# Tuning a minibinder against a PsbP-domain protein

The starting design is a 94-residue helical minibinder that lays its long first helix across the target, a PsbP C-terminal domain-containing protein from Flavobacteriaceae.

Target: MKPEMKTIITALFLTLFCSLASKAQTNMVYGEMHSIFLETPKDWVRATHQQLPYFIKPDKSDVSEDTYMYVYGLDYSFQPEADEWIEANNISMVEAFPDIKIESLNLKFDNIVNEGYLTGNYTIVTYEYPNKKKEALLAIECRNTIATVVLAAKDAAEFDSYLNAFIELVESLKILNTVLKEE

Starting design: MSSKSIEELLSEIKLSSQKRGLIYWQYVEIKKKLKEAGMSEEEAAKKVTELVRKASRELDPSDQESLIAAAFEAAEEKGLDADKLAEQVKLMVR

Modelled complex:
Amino acid sequence: MKPEMKTIITALFLTLFCSLASKAQTNMVYGEMHSIFLETPKDWVRATHQQLPYFIKPDKSDVSEDTYMYVYGLDYSFQPEADEWIEANNISMVEAFPDIKIESLNLKFDNIVNEGYLTGNYTIVTYEYPNKKKEALLAIECRNTIATVVLAAKDAAEFDSYLNAFIELVESLKILNTVLKEE
Amino acid sequence: MSSKSIEELLSEIKLSSQKRGLIYWQYVEIKKKLKEAGMSEEEAAKKVTELVRKASRELDPSDQESLIAAAFEAAEEKGLDADKLAEQVKLMVR
Repeated sequence: MKPEMKTIITALFLTLFCSLASKAQTNMVYGEMHSIFLETPKDWVRATHQQLPYFIKPDKSDVSEDTYMYVYGLDYSFQPEADEWIEANNISMVEAFPDIKIESLNLKFDNIVNEGYLTGNYTIVTYEYPNKKKEALLAIECRNTIATVVLAAKDAAEFDSYLNAFIELVESLKILNTVLKEE
Repeated sequence: MSSKSIEELLSEIKLSSQKRGLIYWQYVEIKKKLKEAGMSEEEAAKKVTELVRKASRELDPSDQESLIAAAFEAAEEKGLDADKLAEQVKLMVR
């Protein structure tokens, strides 16, 4: 490969990455060790100019402040375990909300497999609060990250109506390791 | 009527997400240290669950002090080296 061609290919790759980063100011979650690319589900919109967290609401009027989805990544110096991560956080949730109802949510995601940065493990629970709010918390296990996806709804009926949008969001995720330092 | 701004809600989401990250990190590291100090897996899991529960009730900078105090109490109950354990917990919550 000629030096000029290697330079051109490198420039094209950097241009593509910059374009993705610019567009992903609305459709990307990032941290020191992770990049999460995603697609906003049909009939939902970004509700903020802030890049982090990725935060969306239904694209309609009269949406409750309790109704949204978000994506957030959490990095660790060790390989986290999704089940243990959820267990530890459930302890905290029960202490903060003694009457909270916590249930497992069994959804199958063919895109979350043991490949690349993903381990293939993930865990989903739902929280039903005393004031009737309902949430789903998904923890996706990566080599050095827990990627979290949350659906929050004002009540169980609304939660059920938006579960398909939550599934669409999770199915759109592409998660990469972004530790790009080389000597 | 009184509703949070989007900015306030985002700040709360970011803070709660970071606390979730710290809670898990504390759970893993404290359980590991309790096992290194001589507890069985079952005993360590029980004690770290209690410590995380106490820390969660107080969700502010003083929660870290409560976690440290609870780890120290757990070490004393089992005759473990409380000073060594407390020092390790302090390093984890920095």

The early turns of binder helix 1 cover target strands bearing Phe55, Tyr68, Tyr70 and Tyr72. Its later turns meet the target's loop at Tyr76 and Phe78 and the helix carrying Trp85. Binder helix 2 rests farther along that target helix, at Ile91, Ser92 and Glu95.

All structures here are modeled, and the effects on binding are computed estimates that no experiment has checked. Each variant is made from the running best, initially the starting design.

## S56D

Binder Ser56, in helix 2, hydrogen-bonds to target Ser92 and lies against Glu95. What does aspartate do here?

Result: The variant comes out behind in the prediction. Asp56 stays beside target Glu95 but loses Ser92. Placing a carboxylate near another negative charge is the likely cost.

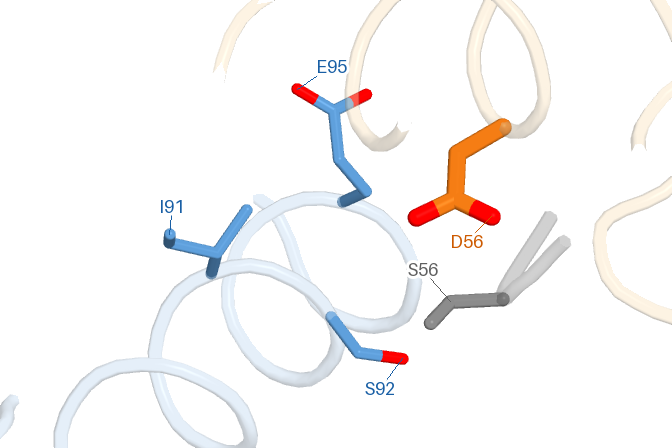
S56D near target Ile91, Ser92 and Glu95, with the old binder laid onto the new pose; the old side chain is gray, the new one orange and target residues blue. In every panel, a dashed line is a polar contact in that particular model; only those that persist from model to model count as bonds in the text.

## R20T

From helix 1, binder Arg20 hydrogen-bonds to target Tyr70 and touches Trp85, Asn89 and Leu137. How does threonine compare?

Result: It is expected to hurt badly. Thr20 contacts target Trp85 and Ala88 and hydrogen-bonds to Asn89, but loses Tyr70 and Leu137. Arginine's length probably lets it bridge the target's helix and strands.

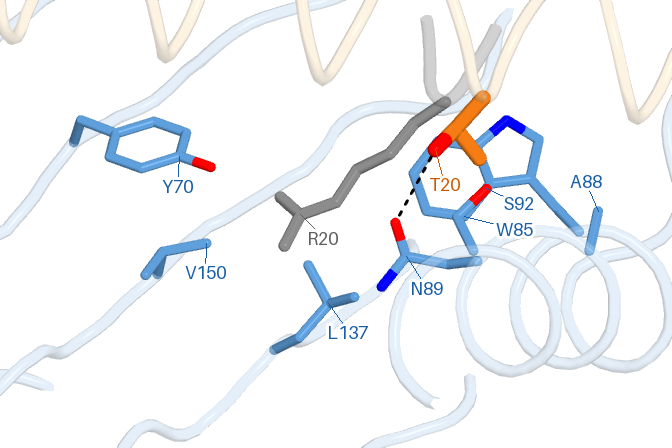
R20T among target Tyr70, Trp85, Ala88, Asn89 and Leu137.

## L10P + I13F

In helix 1, binder Leu10 touches target Thr48, Gln50, Pro53 and Phe55, while binder Ile13 meets target Pro53, Phe55, Tyr68 and Tyr70. What follows when they become proline and phenylalanine?

Result: The pair falls far behind in the prediction, and no reliable binding arrangement emerges. Proline may disrupt the helix and phenylalanine may crowd the aromatic patch, but their effects cannot be separated.

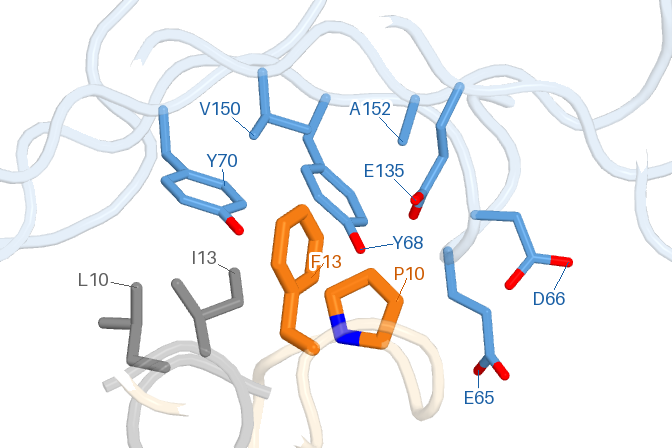
L10P + I13F laid onto the earlier design's pose, near target Glu65, Tyr68 and Tyr70.

## Y24T

Binder Tyr24, in helix 1, nestles among target Tyr76, Phe78, Pro80, Glu84 and Trp85, hydrogen-bonding to Glu84 and the Glu81 backbone. How does threonine fare?

Result: A large loss of binding is predicted, and the binder's placement becomes uncertain. Threonine retains a hydroxyl but presumably cannot fill the ring's space or reach the same partners.

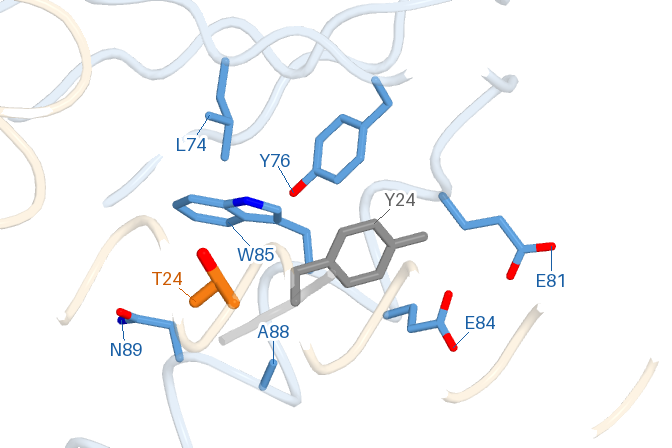
Y24T with target Tyr76, Glu81, Glu84 and Trp85.

## R20P

Binder Arg20 spans target Tyr70, Trp85, Asn89 and Leu137. What happens with proline in its place?

Result: This variant comes out far behind in the prediction, with no dependable pose. Proline lacks both arginine's reach and the backbone NH that sustains a helix, and either could matter.

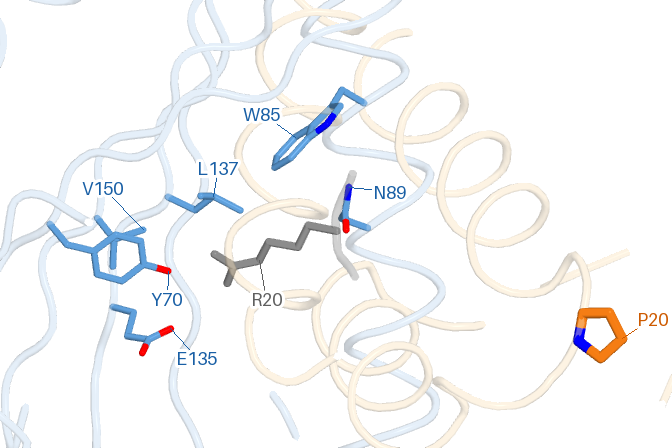
R20P laid onto the earlier design's pose, with target Tyr70, Trp85, Asn89 and Leu137.

## S56H

Binder Ser56 sits by target Glu95 and hydrogen-bonds to Ser92. What is the effect of histidine?

Result: The prediction is about level, and serine is retained. His56 touches target Glu95 and, like aspartate, gives up Ser92. That hydrogen bond therefore seems dispensable, which points to charge as aspartate's problem.

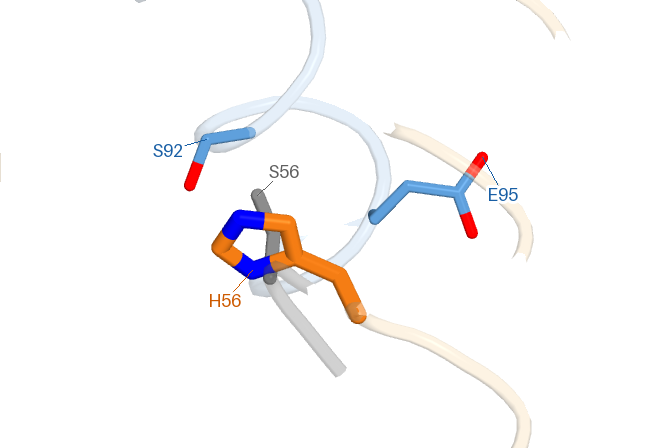
S56H beside target Ser92 and Glu95.

## I13N

Binder Ile13 covers target Pro53, Phe55, Tyr68 and Tyr70. How does the similarly sized, polar asparagine compare?

Result: The mutation is expected to hurt greatly. Asn13 gains a hydrogen bond to target Tyr68 but loses Pro53, while binder Ile6 and Leu9 both leave target Phe55. The new bond apparently cannot repay the disruption of a hydrophobic cluster.

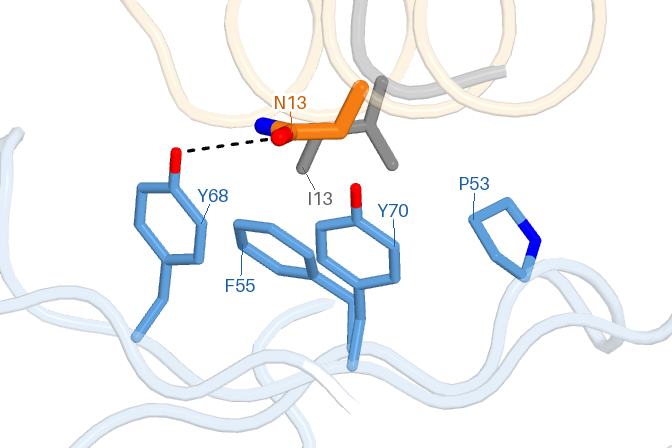
I13N against target Pro53, Phe55, Tyr68 and Tyr70.

## K33A + I68F

Neither binder Lys33, in helix 1, nor Ile68, in helix 3, makes lasting contact with the target. What comes of changing them to alanine and phenylalanine?

Result: The variant comes out ahead in the prediction and becomes the running best. Both positions remain off the interface. Elsewhere, target Asn89 gains a backbone hydrogen bond with binder Arg20 and a contact with binder Ile23, while binder Ile6 loses target Phe55. Alanine may steady the helix and phenylalanine may improve internal packing, but neither can be credited alone.

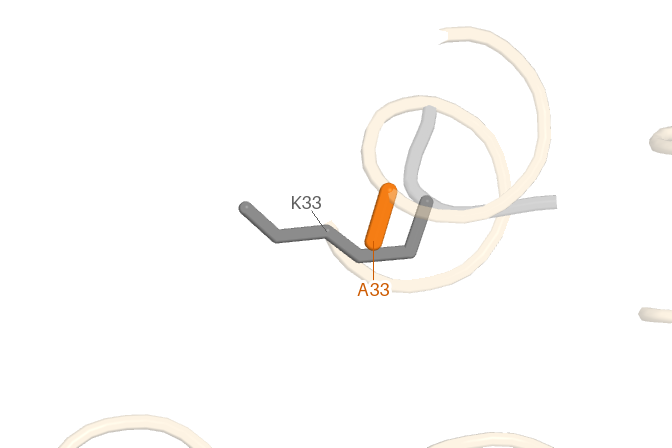
K33A, with no target residue close enough to draw.

## R20I + W25V

Binder Arg20 now hydrogen-bonds with target Tyr70 and Asn89 and touches Trp85 and Leu137. Binder Trp25, also in helix 1, leans on target Tyr76. How do isoleucine and valine perform?

Result: Together they are expected to hurt severely. Ile20 keeps only target Trp85 and Asn89, Val25 touches target Tyr76 and Phe78, and binder Gly21 loses its backbone hydrogen bond to Tyr76. Lost reach at position 20 would fit R20T, though W25V may contribute.

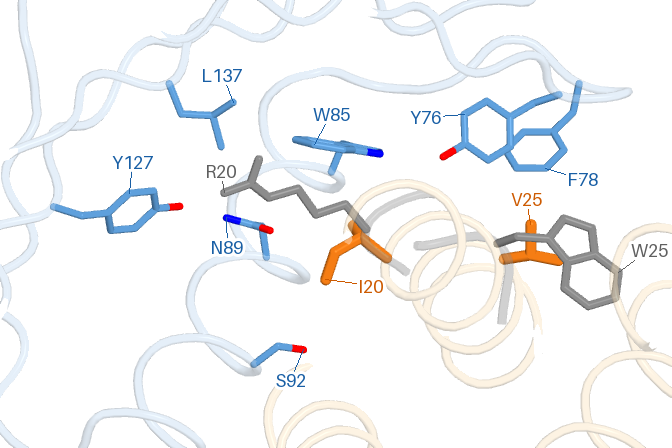
R20I + W25V with target Tyr76, Phe78, Trp85, Asn89 and Leu137.

## I23L + Y27V

Along helix 1, binder Ile23 meets target Ala88 and Asn89, and binder Tyr27 meets target Glu84 and Ala88. What if they become leucine and valine?

Result: The prediction puts this variant behind the running best. Leu23 only grazes target Ala88, Asn89 and Ser92, and Val27 keeps just Ala88. A looser fit against the target helix is the likely cause, with each mutation's share unknown.

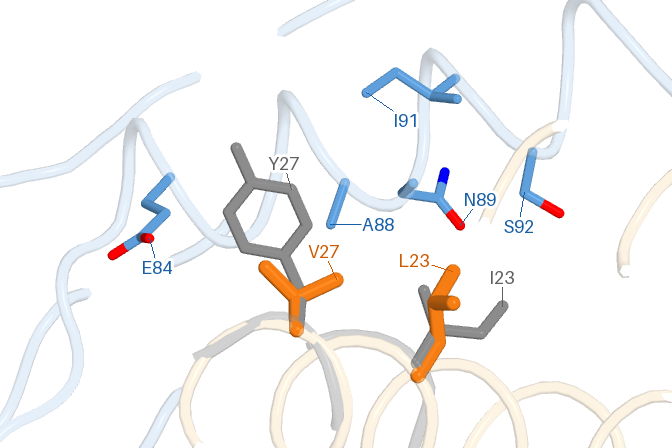
I23L + Y27V along target Glu84, Ala88, Asn89 and Ser92.

## E29F

Binder Glu29, in helix 1, just brushes target Phe78. What does phenylalanine do at this edge?

Result: It comes out far behind in the prediction, and the binder finds no convincing position. The contacts do not explain so large an effect.

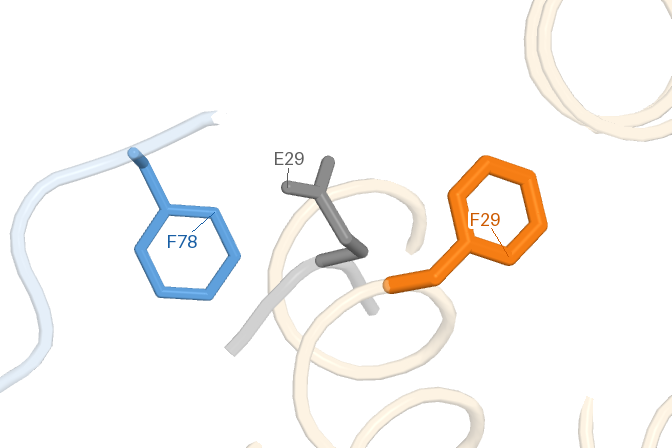
E29F laid onto the earlier design's pose, near target Phe78.

## Y24R

Binder Tyr24 still sits among target Tyr76, Phe78, Pro80, Glu84 and Trp85, hydrogen-bonded to the Glu81 backbone. How does arginine suit this aromatic and acidic site?

Result: Arginine is expected to hurt heavily, leaving the pose unresolved. Taken with Y24T, this suggests that the site needs the shape of a ring, which neither a small hydroxyl group nor a positive charge replaces.

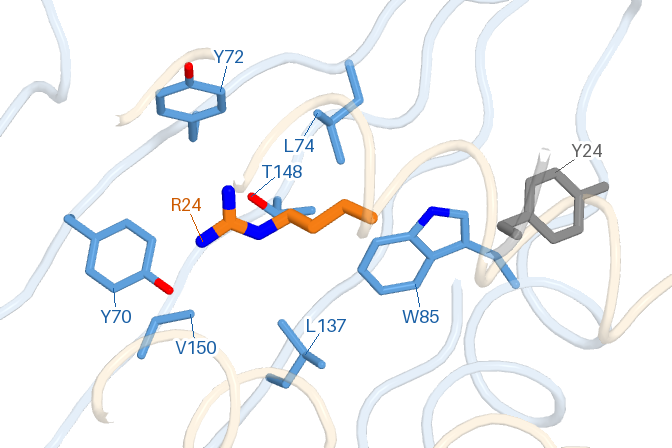
Y24R laid onto the earlier design's pose, with target Tyr70, Tyr72, Leu74 and Trp85.

## A74L

Binder Ala74, in helix 3, has no persistent partner on the target. What does the larger leucine change?

Result: It is expected to help, and it joins K33A + I68F in the running best. Leu74 also stays off the interface. However, binder Tyr27 now touches and hydrogen-bonds to target Glu87, and binder Gln88, in helix 4, bonds to the backbone of target Asp75. Binder Trp25 leaves target Tyr76, and binder Arg53 loses its salt bridge to target Glu95. Leucine may adjust how the binder's helices fit together, presenting helix 4 to the target.

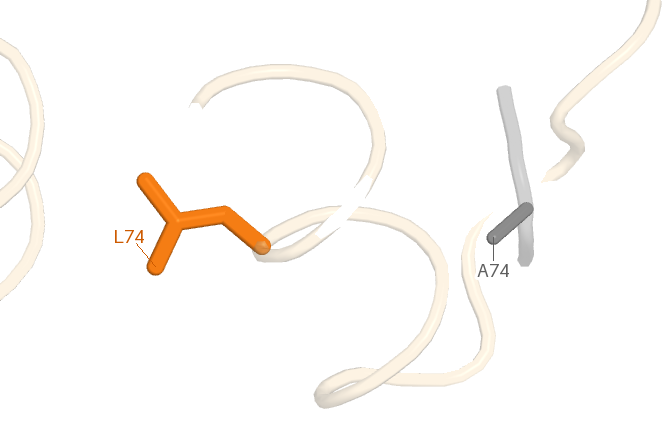
A74L, with the old binder laid onto the new pose and no target residue close enough to draw.

## R94P

The binder's terminal Arg94 rests against target Gly31. How does proline fare there?

Result: The prediction is essentially unchanged, so arginine stays. Pro94 touches target Leu52 instead. This loop position has no helix to break, and its contact probably contributes little.

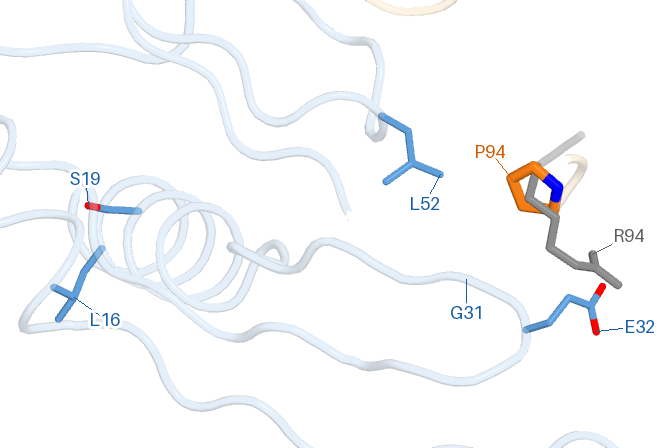
R94P near target Gly31, Glu32 and Leu52.

## E65D

Binder Glu65, in helix 3, does not consistently touch the target. What does shortening it to aspartate do?

Result: The variant comes out about even in the prediction and is not kept. Asp65 likewise has no regular target partner, and preserving the charge probably leaves little disturbed.

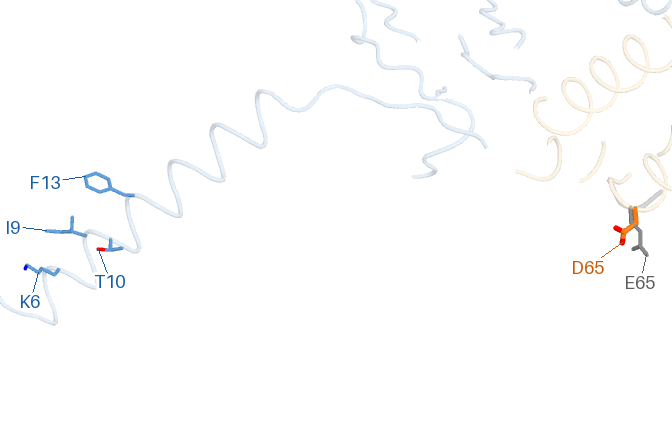
E65D with target Lys6, Ile9, Thr10 and Phe13.

## Q18N

In helix 1, binder Gln18 makes glancing contact with target Tyr72. What is the effect of a shorter amide?

Result: Predicted binding holds about steady, and glutamine remains. Asn18 hydrogen-bonds to target Tyr72, while binder Tyr27 loses its packing against target Glu87. The new bond may do little more than replace one with water.

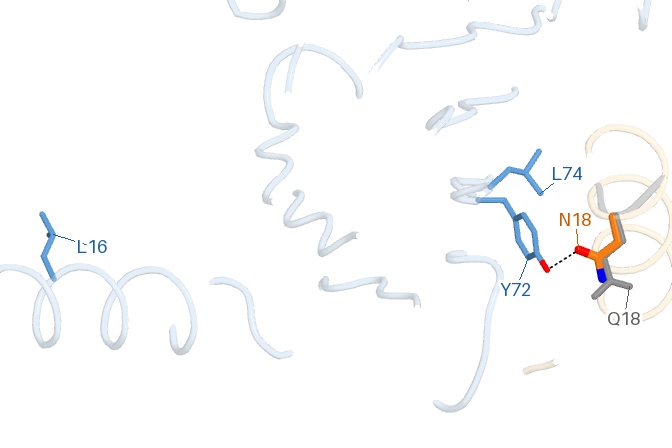
Q18N near target Leu16, Tyr72 and Leu74.

## V52M

Binder Val52, in helix 2, presses against target Ile91. How does the longer methionine compare?

Result: Methionine is expected to hurt. It still meets target Ile91, but binder Ser56 loses its hydrogen bond to target Ser92 and binder Tyr27 its packing against target Glu87. Each loss is tolerated in another variant, so the cause may be their combination or the extra bulk.

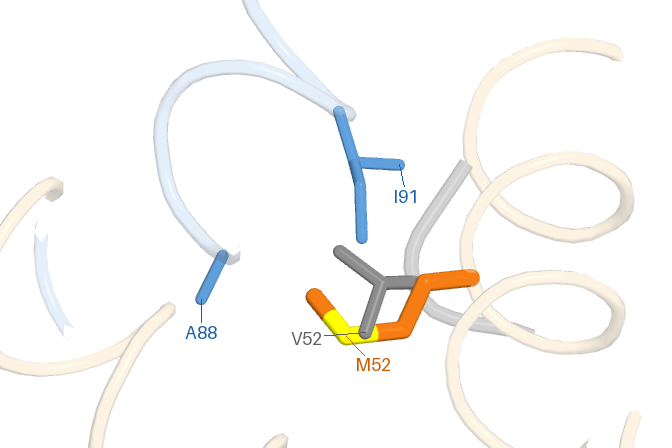
V52M beside target Ala88 and Ile91.

## L91K

Binder Leu91, in helix 4, lies among target loop residues Glu32, Met33, Asp75, Tyr76 and Ser77. What does lysine do in this partly acidic setting?

Result: The variant comes out far behind in the prediction. Lys91 holds no lasting contact, the binder shifts on the target, and the hydrogen bonds from binder Tyr27 and Gln88 to target Glu87 and Asp75, respectively, disappear. Despite the nearby acids, the site appears to favor nonpolar packing.

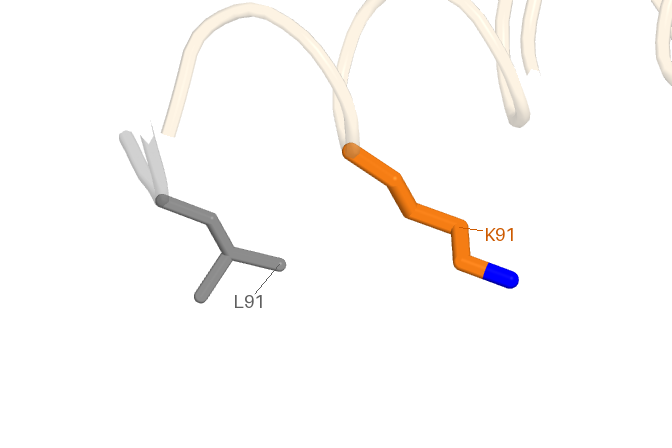
L91K, with the old binder laid onto the new pose and no target residue close enough to draw.

## K33A + I68F + A74L

The overall best carries these three mutations. It comes out far ahead of the starting design in the prediction, with a confidently modeled interface.

Final design: MSSKSIEELLSEIKLSSQKRGLIYWQYVEIKKALKEAGMSEEEAAKKVTELVRKASRELDPSDQESLFAAAFELAEEKGLDADKLAEQVKLMVR

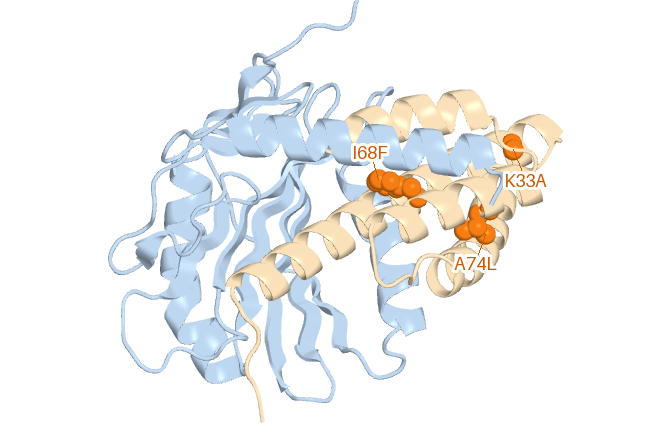
The final complex, with the target pale blue, the binder pale orange and the side chains of K33A + I68F + A74L as orange spheres.

## What this target wants

The predictions favor an interface carried by binder helix 1. Position 13 suits a hydrophobic side chain such as isoleucine, over target Phe55 and Tyr68. Position 20 favors arginine, long enough to reach target Tyr70 and Leu137, and position 24 favors tyrosine, between the target's Tyr76 loop and Trp85. Binder Ile23, Tyr27 and a compact Val52 support the fit along the target helix, while binder Leu91 appears to anchor helix 4 among the target's loops.

The predictions disfavor proline within helix 1, shorter side chains at 20 or 24, asparagine at 13, phenylalanine at 29, negative charge at 56 and lysine at 91. An added hydrogen bond is no assurance of a gain. The predicted gains come from positions off the interface, which suggests keeping the main contacts intact and refining the scaffold that holds them.